Our target is a bacterial protein containing a cold-shock domain: MKGRQQWAALALGVACAAVFKERLIPMATGVVKWFNADKGFGFIQQDDGGPDVFVHFSAIQSTGFKELYEGDRVEYAVTQGPKGPQAENVVRQM

Our starting binder is an antibody Fv: VH: QVQLVQSGAEVKKPGASVKVSCKAFGYTFTDSLIHWVRQAPGQGLEWVGWINPKNGVTNYAQKFQGRVTMTRDTSISTAYMELSRLRSDDTAVYYCARGQIGIGGLPIWGQGTMVTVSS VL: DIQMTQSPSSVSASVGDRVTIACRASESVRKYLNWYQQRPGKAPQLLIYAASKLLSGVPSRFSGSGSGTDFTLTINSLQPEDFATYYCQQDYVFPLTFGGGTKLEIK

The predicted pose of the binder on its target:
């Protein structure tokens, strides 16, 4: 049983958690450790010091390039995948 | 053939709401974000936000946060953008657009929906 | 938000001319810079993505260059159908942001 926490955009310094119900998943931040665009996956080093998080290209919210670069800052939700923590709803940040 | 077809022009009074639809054809609707972009008469392009049709997650430009709601109905491959508490400077053509895997930017646009807000 | 500053705001040119349009991002957008053409009364049309890649069907007289913060669109040997408004746009981060546009008019 898991809650999902929604969050509001933080673009203008007002932190709003858009909390609409029980299915809350905390949003996390981190830096892309590496991403293999040919294979479509990589790993995120989490800012909070937790384990690296697997990211599949299908989780990337972009216009069309489903890829990341080493050093990109990202915001994402952590879920539990079959092989450990996995990122969802991945967006780049500054 | 991939196509986005939008609902027709709307005339609204200040304080009202408008809901524009965008029906997708020729691809799997849940595979791409639907973006909304507006253009006031004689002005440039302004991004409003996106919806992920697969899961309903949204991302809005801060300027519209609290006034815009984006939804979708996957059974009819249709996305919606609702803008509330309309004012005269919301008068614009509203476009839906989508990306394409392997291409940057927005290669596919709807025809646009003119929304006129006047007293 | 990443601000996109486009220059010039308008250009008057003749068929056959070479025109260059500049776009500057307030922060690095790496290669995530796109160019659109918009004719009056029509939706924007993507020309170039990833700074320099031509969308299929776009004539080779269009080219894009740059990375990071400084980008250019070049049209070699203008044709009558090229008189339109041009927009740059970054898609590195959300919100997506557009330049103010460059209106290209026939002299």
């Amino acid at each position: 049983m898991k809650g999902r926490q929604q969050w509001a955009a933080l673009a203008l310094g007002v932190a709003c958690a858009a909390v609409f119900k029980e299915r809350l998943i905390p949003m996390a931040t981190g830096v892309v450790k590496w991403f293999n665009a040919d294979k479509g996956f990589g790993f995120i080093q989490q800012d909070d010091g937790g384990p690296d998080v697997f990211v599949h290209f299908s989780a990337i919210q972009s216009t069309g390039f489903k890829e990341l670069y080493e050093g990109d800052r990202v915001e994402y939700a952590v879920t539990q995948g079959p092989k450990g923590p996995q990122a969802e709803n991945v967006v780049r940040q500054m | 053939q991939v196509q986005l077809v939008q609902s027709g022009a709307e005339v609204k009074k200040p304080g009202a709401s408008v809901k524009v639809s965008c029906k997708a054809f020729g691809y799997t609707f849940t595979d791409s974000l639907i973006h909304w972009v507006r253009q006031a008469p004689g002005q440039g392009l302004e991004w409003v936000g996106w919806i992920n049709p697969k899961n309903g997650v949204t991302n809005y430009a801060q300027k519209f946060q609290g006034r815009v709601t984006m939804t979708r109905d996957t059974s009819i491959s249709t996305a919606y953008m609702e803008l509330s508490r309309l004012r005269s400077d919301d008068t614009a053509v509203y476009y839906c657009a989508r990306g394409q895997i392997g291409i940057g930017g927005l290669p596919i646009w709807g025809q646009g929906t003119m929304v006129t807000v006047s007293s | 938000d990443i601000q996109m500053t486009q220059s010039p705001s308008s250009v008057s040119a003749s068929v056959g001319d070479r025109v260059t349009i500049a776009c500057r991002a307030s922060e690095s957008v790496r290669k995530y810079l796109n160019w659109y053409q918009q004719r009056p009364g029509k939706a924007p049309q993507l020309l170039i993505y990833a700074a320099s890649k031509l969308l299929s069907g776009v004539p080779s007289r269009f080219s894009g260059s740059g990375s990071g913060t400084d980008f250019t669109l070049t049209i070699n040997s203008l044709q009558p159908e090229d008189f339109a408004t041009y927009y740059c746009q970054q898609d590195y981060v959300f919100p997506l942001t557009f330049g103010g546009g460059t209106k290209l008019e026939i002299k």

The site centres on the target's Q61 to Y69 loop, along with D72 and the stretch from N89 to M94. Binder residues carry HC or LC, for heavy or light chain, and unprefixed residues are the target's. Numbering runs sequentially along each chain. Every structure and binding effect here is computed, not measured.

We begin with HC W50Y and LC R30T/Y49W/A50S. HC W50 rests on Q61, LC R30 touches Y69 and salt-bridges D72, and the other two meet F65. Bearing these swaps, the binder is predicted to bind far less strongly. No reliable pose emerges, and we cannot single out a cause.

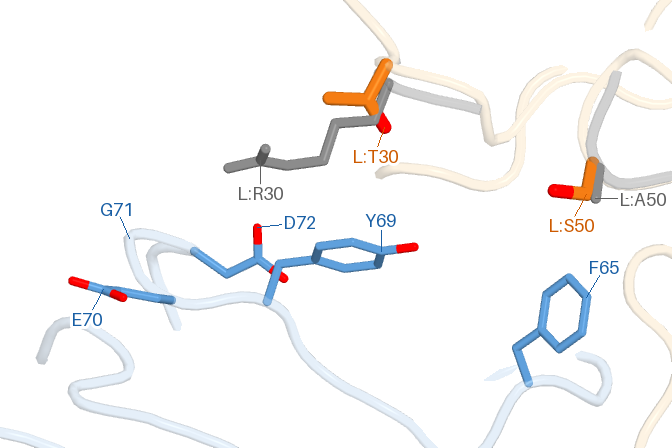
LC R30T/A50S overlaid on the earlier pose near F65, Y69 and D72, with old side chains gray, new ones orange and target residues blue. Here and below, any dashes link polar atoms that lie close in one sampled model; some don't hold up in repeat predictions, and the text doesn't count them.

Next come HC L33K/G102I and LC K31V/A50L. HC L33 grazes Q61 and S62, HC G102 bonds backbone to backbone with G64, LC K31 has no steady partner, and LC A50 meets F65. The prediction strongly favors the starting design. The variant cannot be placed confidently, perhaps because larger side chains crowd the loop.

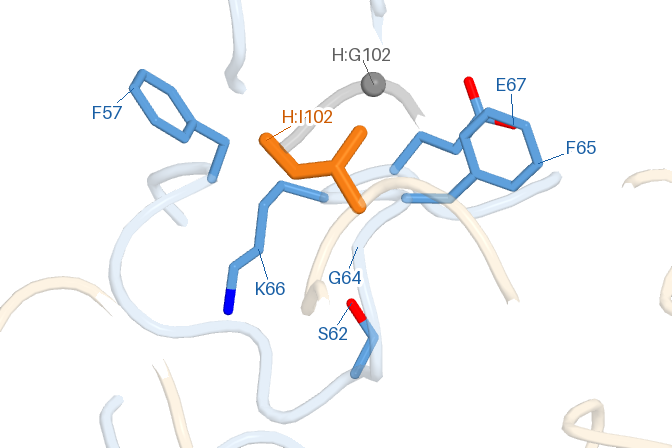
HC G102I overlaid on the earlier pose near G64 and F65.

LC Y92 hydrogen-bonds to D72, bonds through its backbone to R92, and lies against R92 and M94. After LC Y92I, predicted affinity is far lower. The pose is uncertain, suggesting that this design depends on the ring or its hydroxyl.

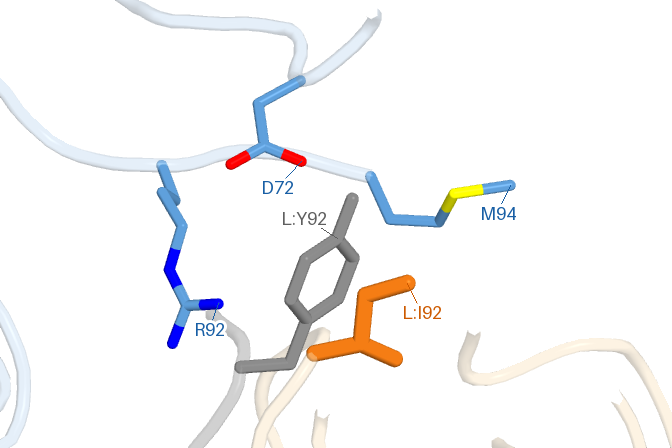
LC Y92I beside D72, R92 and M94.

LC Y92F keeps that ring and removes only the hydroxyl. Modelled engagement wanes sharply, again without a dependable pose. The bond to D72 probably matters in this background.

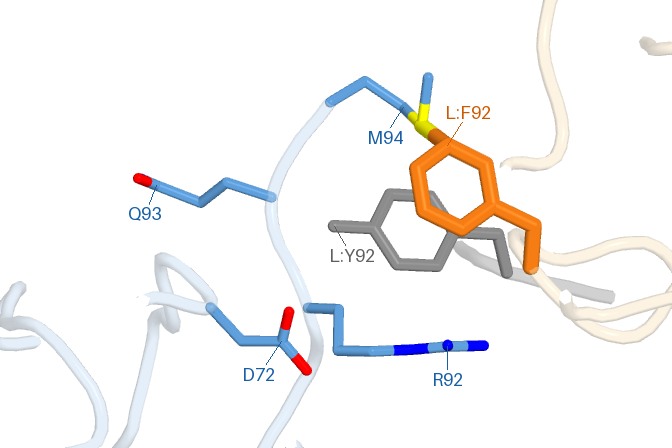
LC Y92F beside D72, R92 and M94.

Consider LC S28G/R30A, where the serine brushes M94 and the arginine meets Y69 and D72. The pair is expected to worsen binding greatly. No pose is trustworthy; losing the arginine's contacts or loosening the loop with glycine could be responsible.

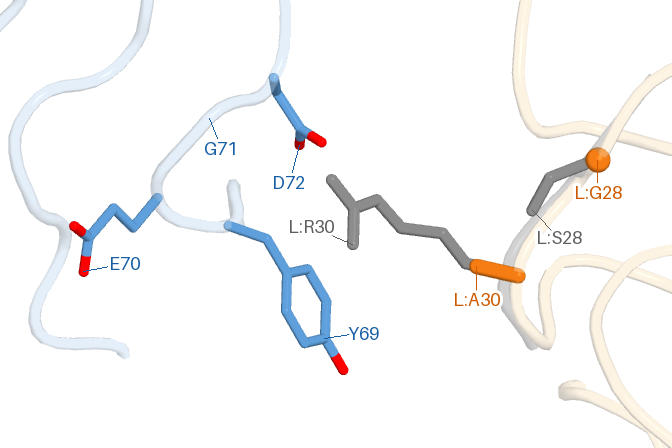
LC S28G/R30A overlaid on the earlier pose near Y69 and D72.

HC G99 only just reaches T63. Once HC G99D is introduced, the predicted interaction strengthens greatly, and we carry it forward. The aspartate packs against T63, plausibly filling space beside this small polar residue. LC Y32 gains contacts with E67 and Y69, and LC F94 with S62, while the LC R30 salt bridge and HC G105's bond to T63 disappear.

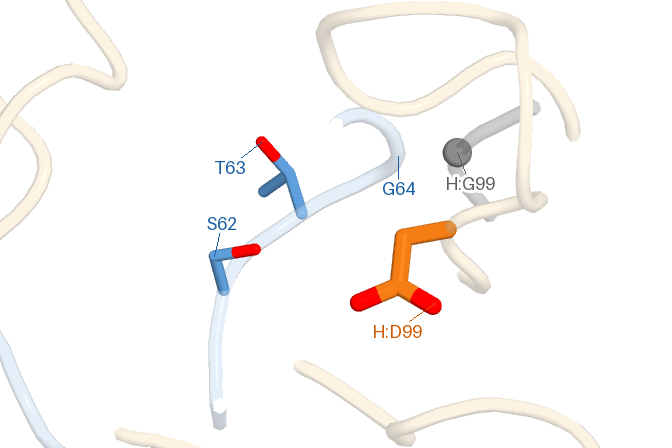
HC G99D beside S62, T63 and G64.

Now take HC D99S/G102Y with LC Y32I/Y92L. The HC pair contacts T63 and G64, LC Y32 meets F65, E67 and Y69, and LC Y92 holds D72 and R92. With these swaps, the binder is predicted to bind far more weakly. Its placement is unresolved, possibly because several anchors change together.

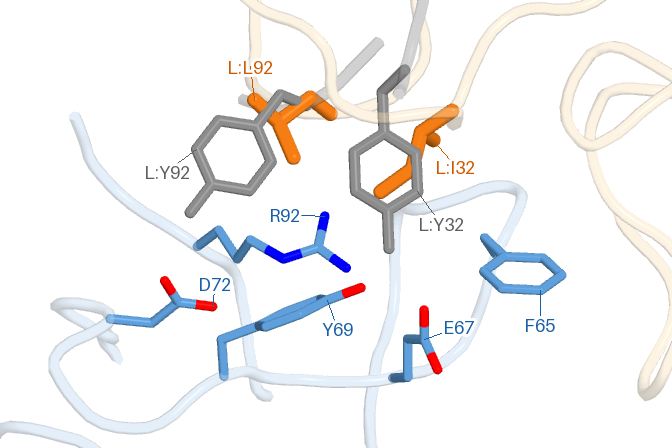
LC Y32I/Y92L among F65, E67, Y69, D72 and R92.

HC I101V shortens a side chain that skims G64 and K66. Against the best design so far, predicted binding is roughly a tie, so isoleucine stays. Valine skims the same residues, suggesting that the extra carbon does little.

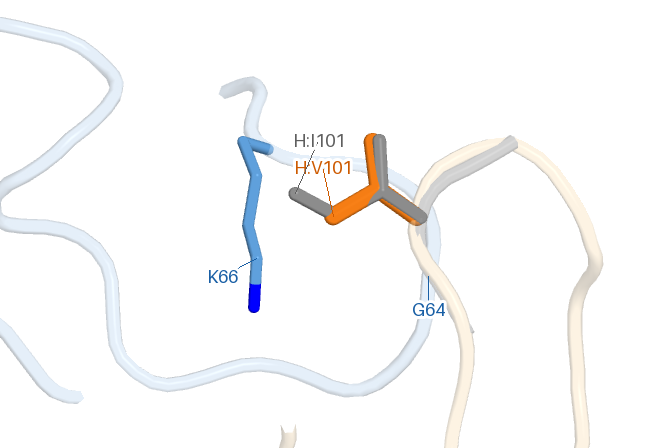
HC I101V beside G64 and K66.

HC W50 leans on Q61. After HC W50F, computed affinity is about the same, and we keep tryptophan. Phenylalanine also lies against Q61, so a smaller ring apparently suffices.

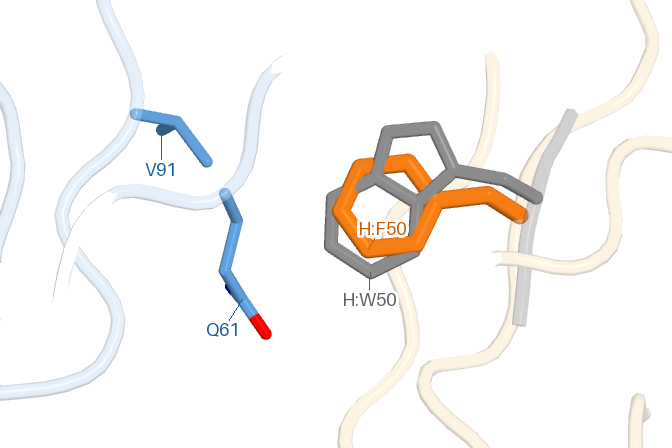
HC W50F beside Q61 and V91.

HC W50Y offers that same Q61 contact a ring with a hydroxyl. Predicted engagement falls steeply. Tyrosine scarcely reaches Q61, and LC Y32 stops packing against E67, although the LC R30 salt bridge returns. In this setting, the hydroxyl may keep the ring from settling.

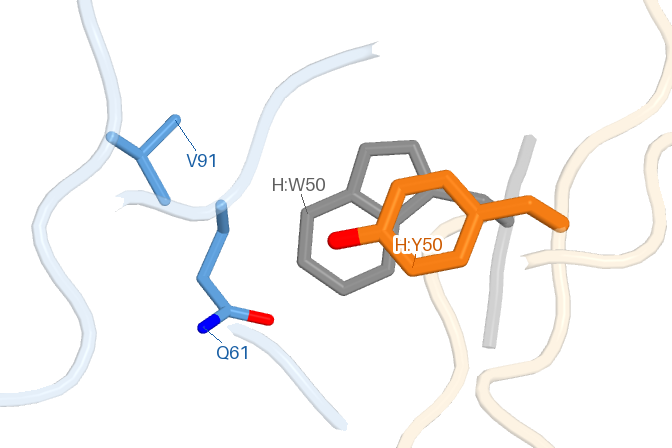
HC W50Y beside Q61 and V91.

Consider HC D99Y, replacing the aspartate against T63. It is expected to make binding much worse. No convincing pose remains, and the likely reading is that this space suits a short side chain better than a bulky ring.

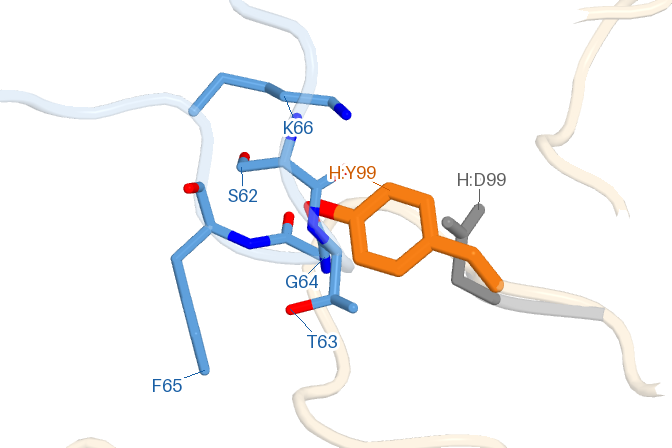
HC D99Y overlaid on the earlier pose near S62, T63 and G64.

The next step combines HC T28I/I34T/I101V with LC L55Q. Only HC I101 reaches the target, lightly, at G64 and K66. Once these are introduced, the modelled interaction weakens. The pose shifts: HC V101 grazes S62, T63 and K66, HC H35 and HC G104 bond to T63, and LC K31 and LC Y32 lose E67. Since the valine alone is neutral, indirect effects of the other swaps seem plausible.

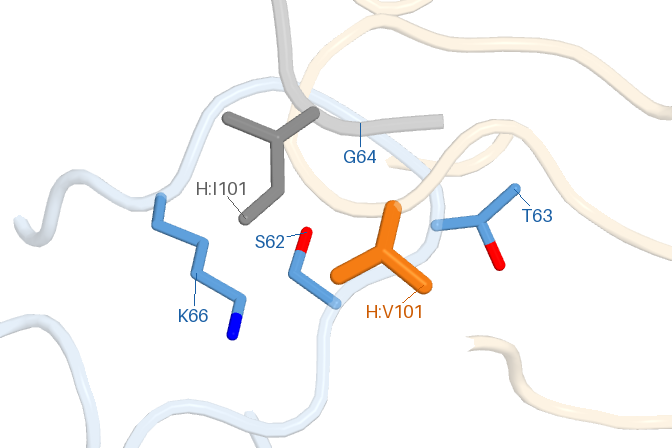
HC I101V beside S62, T63, G64 and K66.

HC D99G/I103V removes the aspartate at T63 and trims an isoleucine brushing G64 and F65. Bearing both, the binder is predicted to bind far less strongly. Both new residues make only glancing contact, and the pose shifts, restoring some starting contacts. Losing the aspartate probably explains this, though the valine is not tested alone.

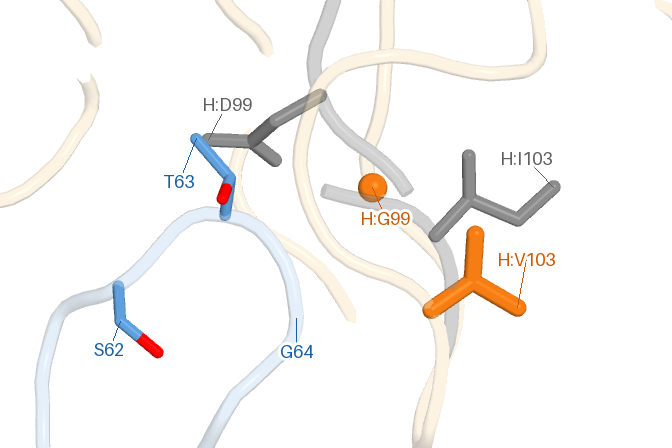
HC D99G/I103V beside S62, T63 and G64.

HC G102F/I103L changes the glycine bonded to G64 and that same neighboring isoleucine. Predicted binding heavily favors the best design so far. Like every variant replacing HC G102, this one lacks a reliable pose. Glycine may let the backbones approach closely, but it is never swapped alone.

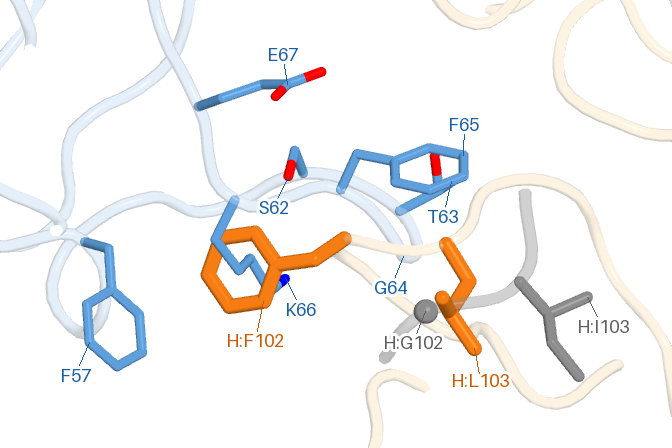
HC G102F/I103L overlaid on the earlier pose near G64, F65 and K66.

LC R30 currently rests against Y69. After LC R30Y, predicted affinity is much lower. Tyrosine also rests against Y69, so the contacts do not explain the drop.

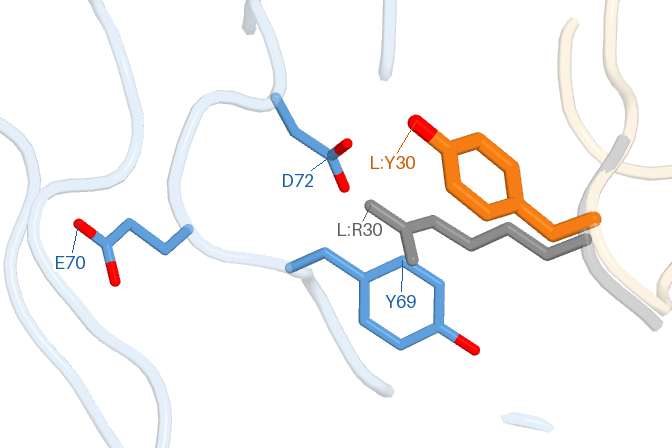
LC R30Y beside Y69, E70 and D72.

Now we pair HC I34T, at a position without steady target contact, with LC Y92I, replacing the tyrosine that holds D72 and R92. Modelled engagement intensifies, and both swaps carry forward. LC I92 keeps the backbone bond to R92. LC R30 regains its salt bridge to D72, though near the like-charged R92, and LC Y32 loses Y69. Why is isoleucine acceptable now? HC D99, HC T34 or both may make the tyrosine dispensable.

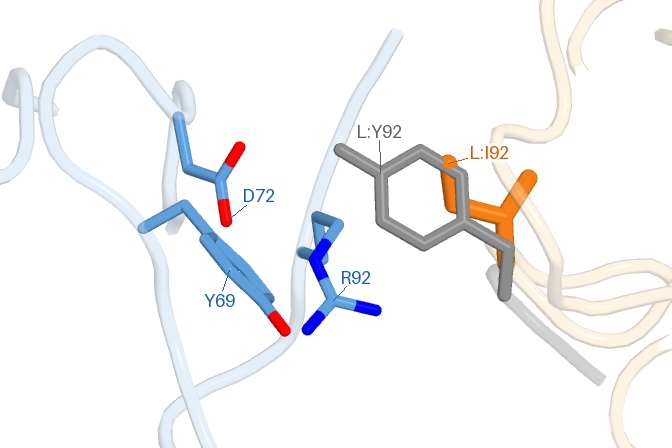
LC Y92I beside Y69, D72 and R92.

Consider HC T34N, again at that position without a steady partner. It is predicted to leave binding about the same, so threonine stays. Asparagine finds no partner either, which probably explains the tie.

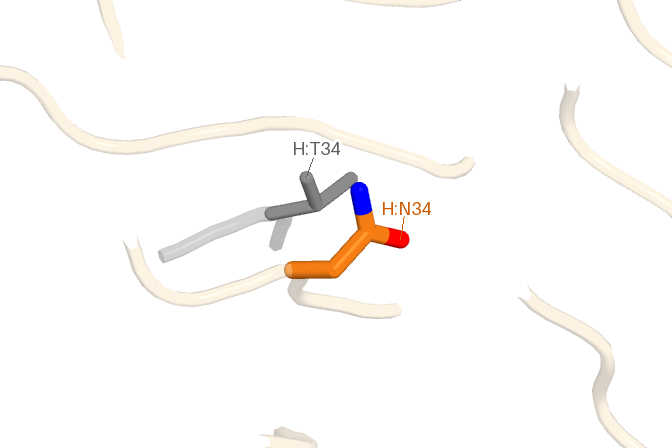
HC T34N, with no target residue close enough to draw.

In HC F29D/W50Y/I101V/L106I, the tryptophan starts against Q61, HC I101 skims G64 and K66, and the other two lack steady contacts. Once these swaps are introduced, the predicted interaction strengthens, and we keep them all. HC Y50 only brushes Q61 and V91, and the valine still skims the loop. Elsewhere, HC D31 gains S58 and a backbone bond to K66, and HC L33 settles against S62, while LC R30 loses Y69 and LC Y32 loses F65. An adjustment of the first HC binding loop may offset the tyrosine's earlier cost, but no single swap can take the credit.

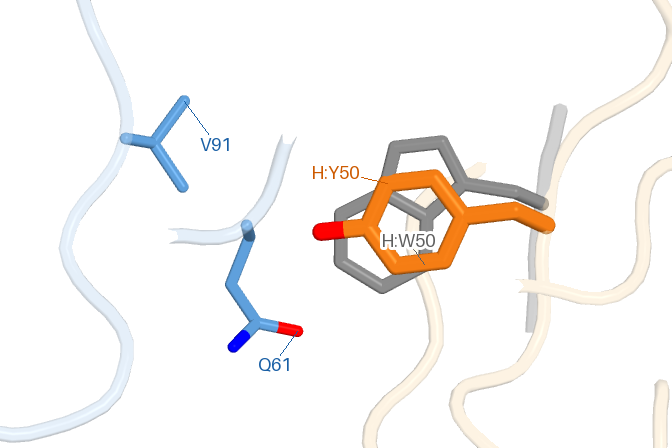
HC W50Y beside Q61 and V91.

That gives our best design, with HC F29D/I34T/W50Y/G99D/I101V/L106I and LC Y92I. Its modelled interface is confident, and it is predicted to bind far better than the start.

Here is its sequence: VH: QVQLVQSGAEVKKPGASVKVSCKAFGYTDTDSLTHWVRQAPGQGLEWVGYINPKNGVTNYAQKFQGRVTMTRDTSISTAYMELSRLRSDDTAVYYCARDQVGIGGIPIWGQGTMVTVSS VL: DIQMTQSPSSVSASVGDRVTIACRASESVRKYLNWYQQRPGKAPQLLIYAASKLLSGVPSRFSGSGSGTDFTLTINSLQPEDFATYYCQQDIVFPLTFGGGTKLEIK

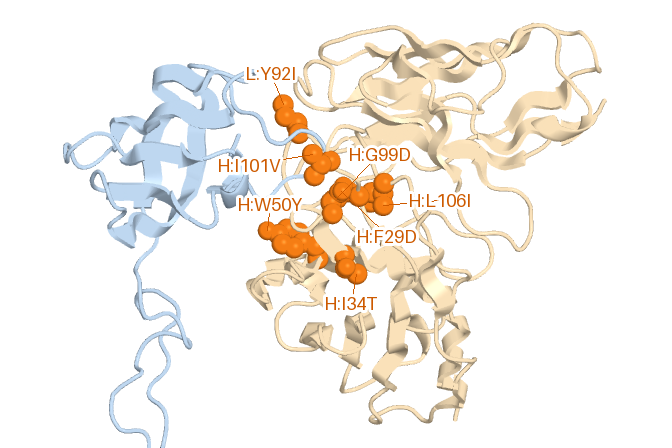
The final complex, with the target pale blue, the binder pale orange and changed side chains as orange spheres.

So what does this target want? The predictions favor a close fit around T63, supplied by LC D91, LC L96 and a short aspartate at HC 99, the clearest single gain. They favor keeping glycine at HC 102 against G64, polar partners for Q61 and N89 in HC N52 and HC N55, and packing from LC Y49 and LC A50 on F65 and from LC V93 on R92 to M94. Near Y69 and D72, they prefer arginine at LC 30.

They argue against a bulky ring at HC 99 and, less directly, against enlarging HC 102 or LC 50. HC 50 and LC 92 depend on their surroundings: tyrosine at the first and isoleucine at the second are each costly alone, yet both appear in the best design, so avoid transferring either without the swaps that accompany it.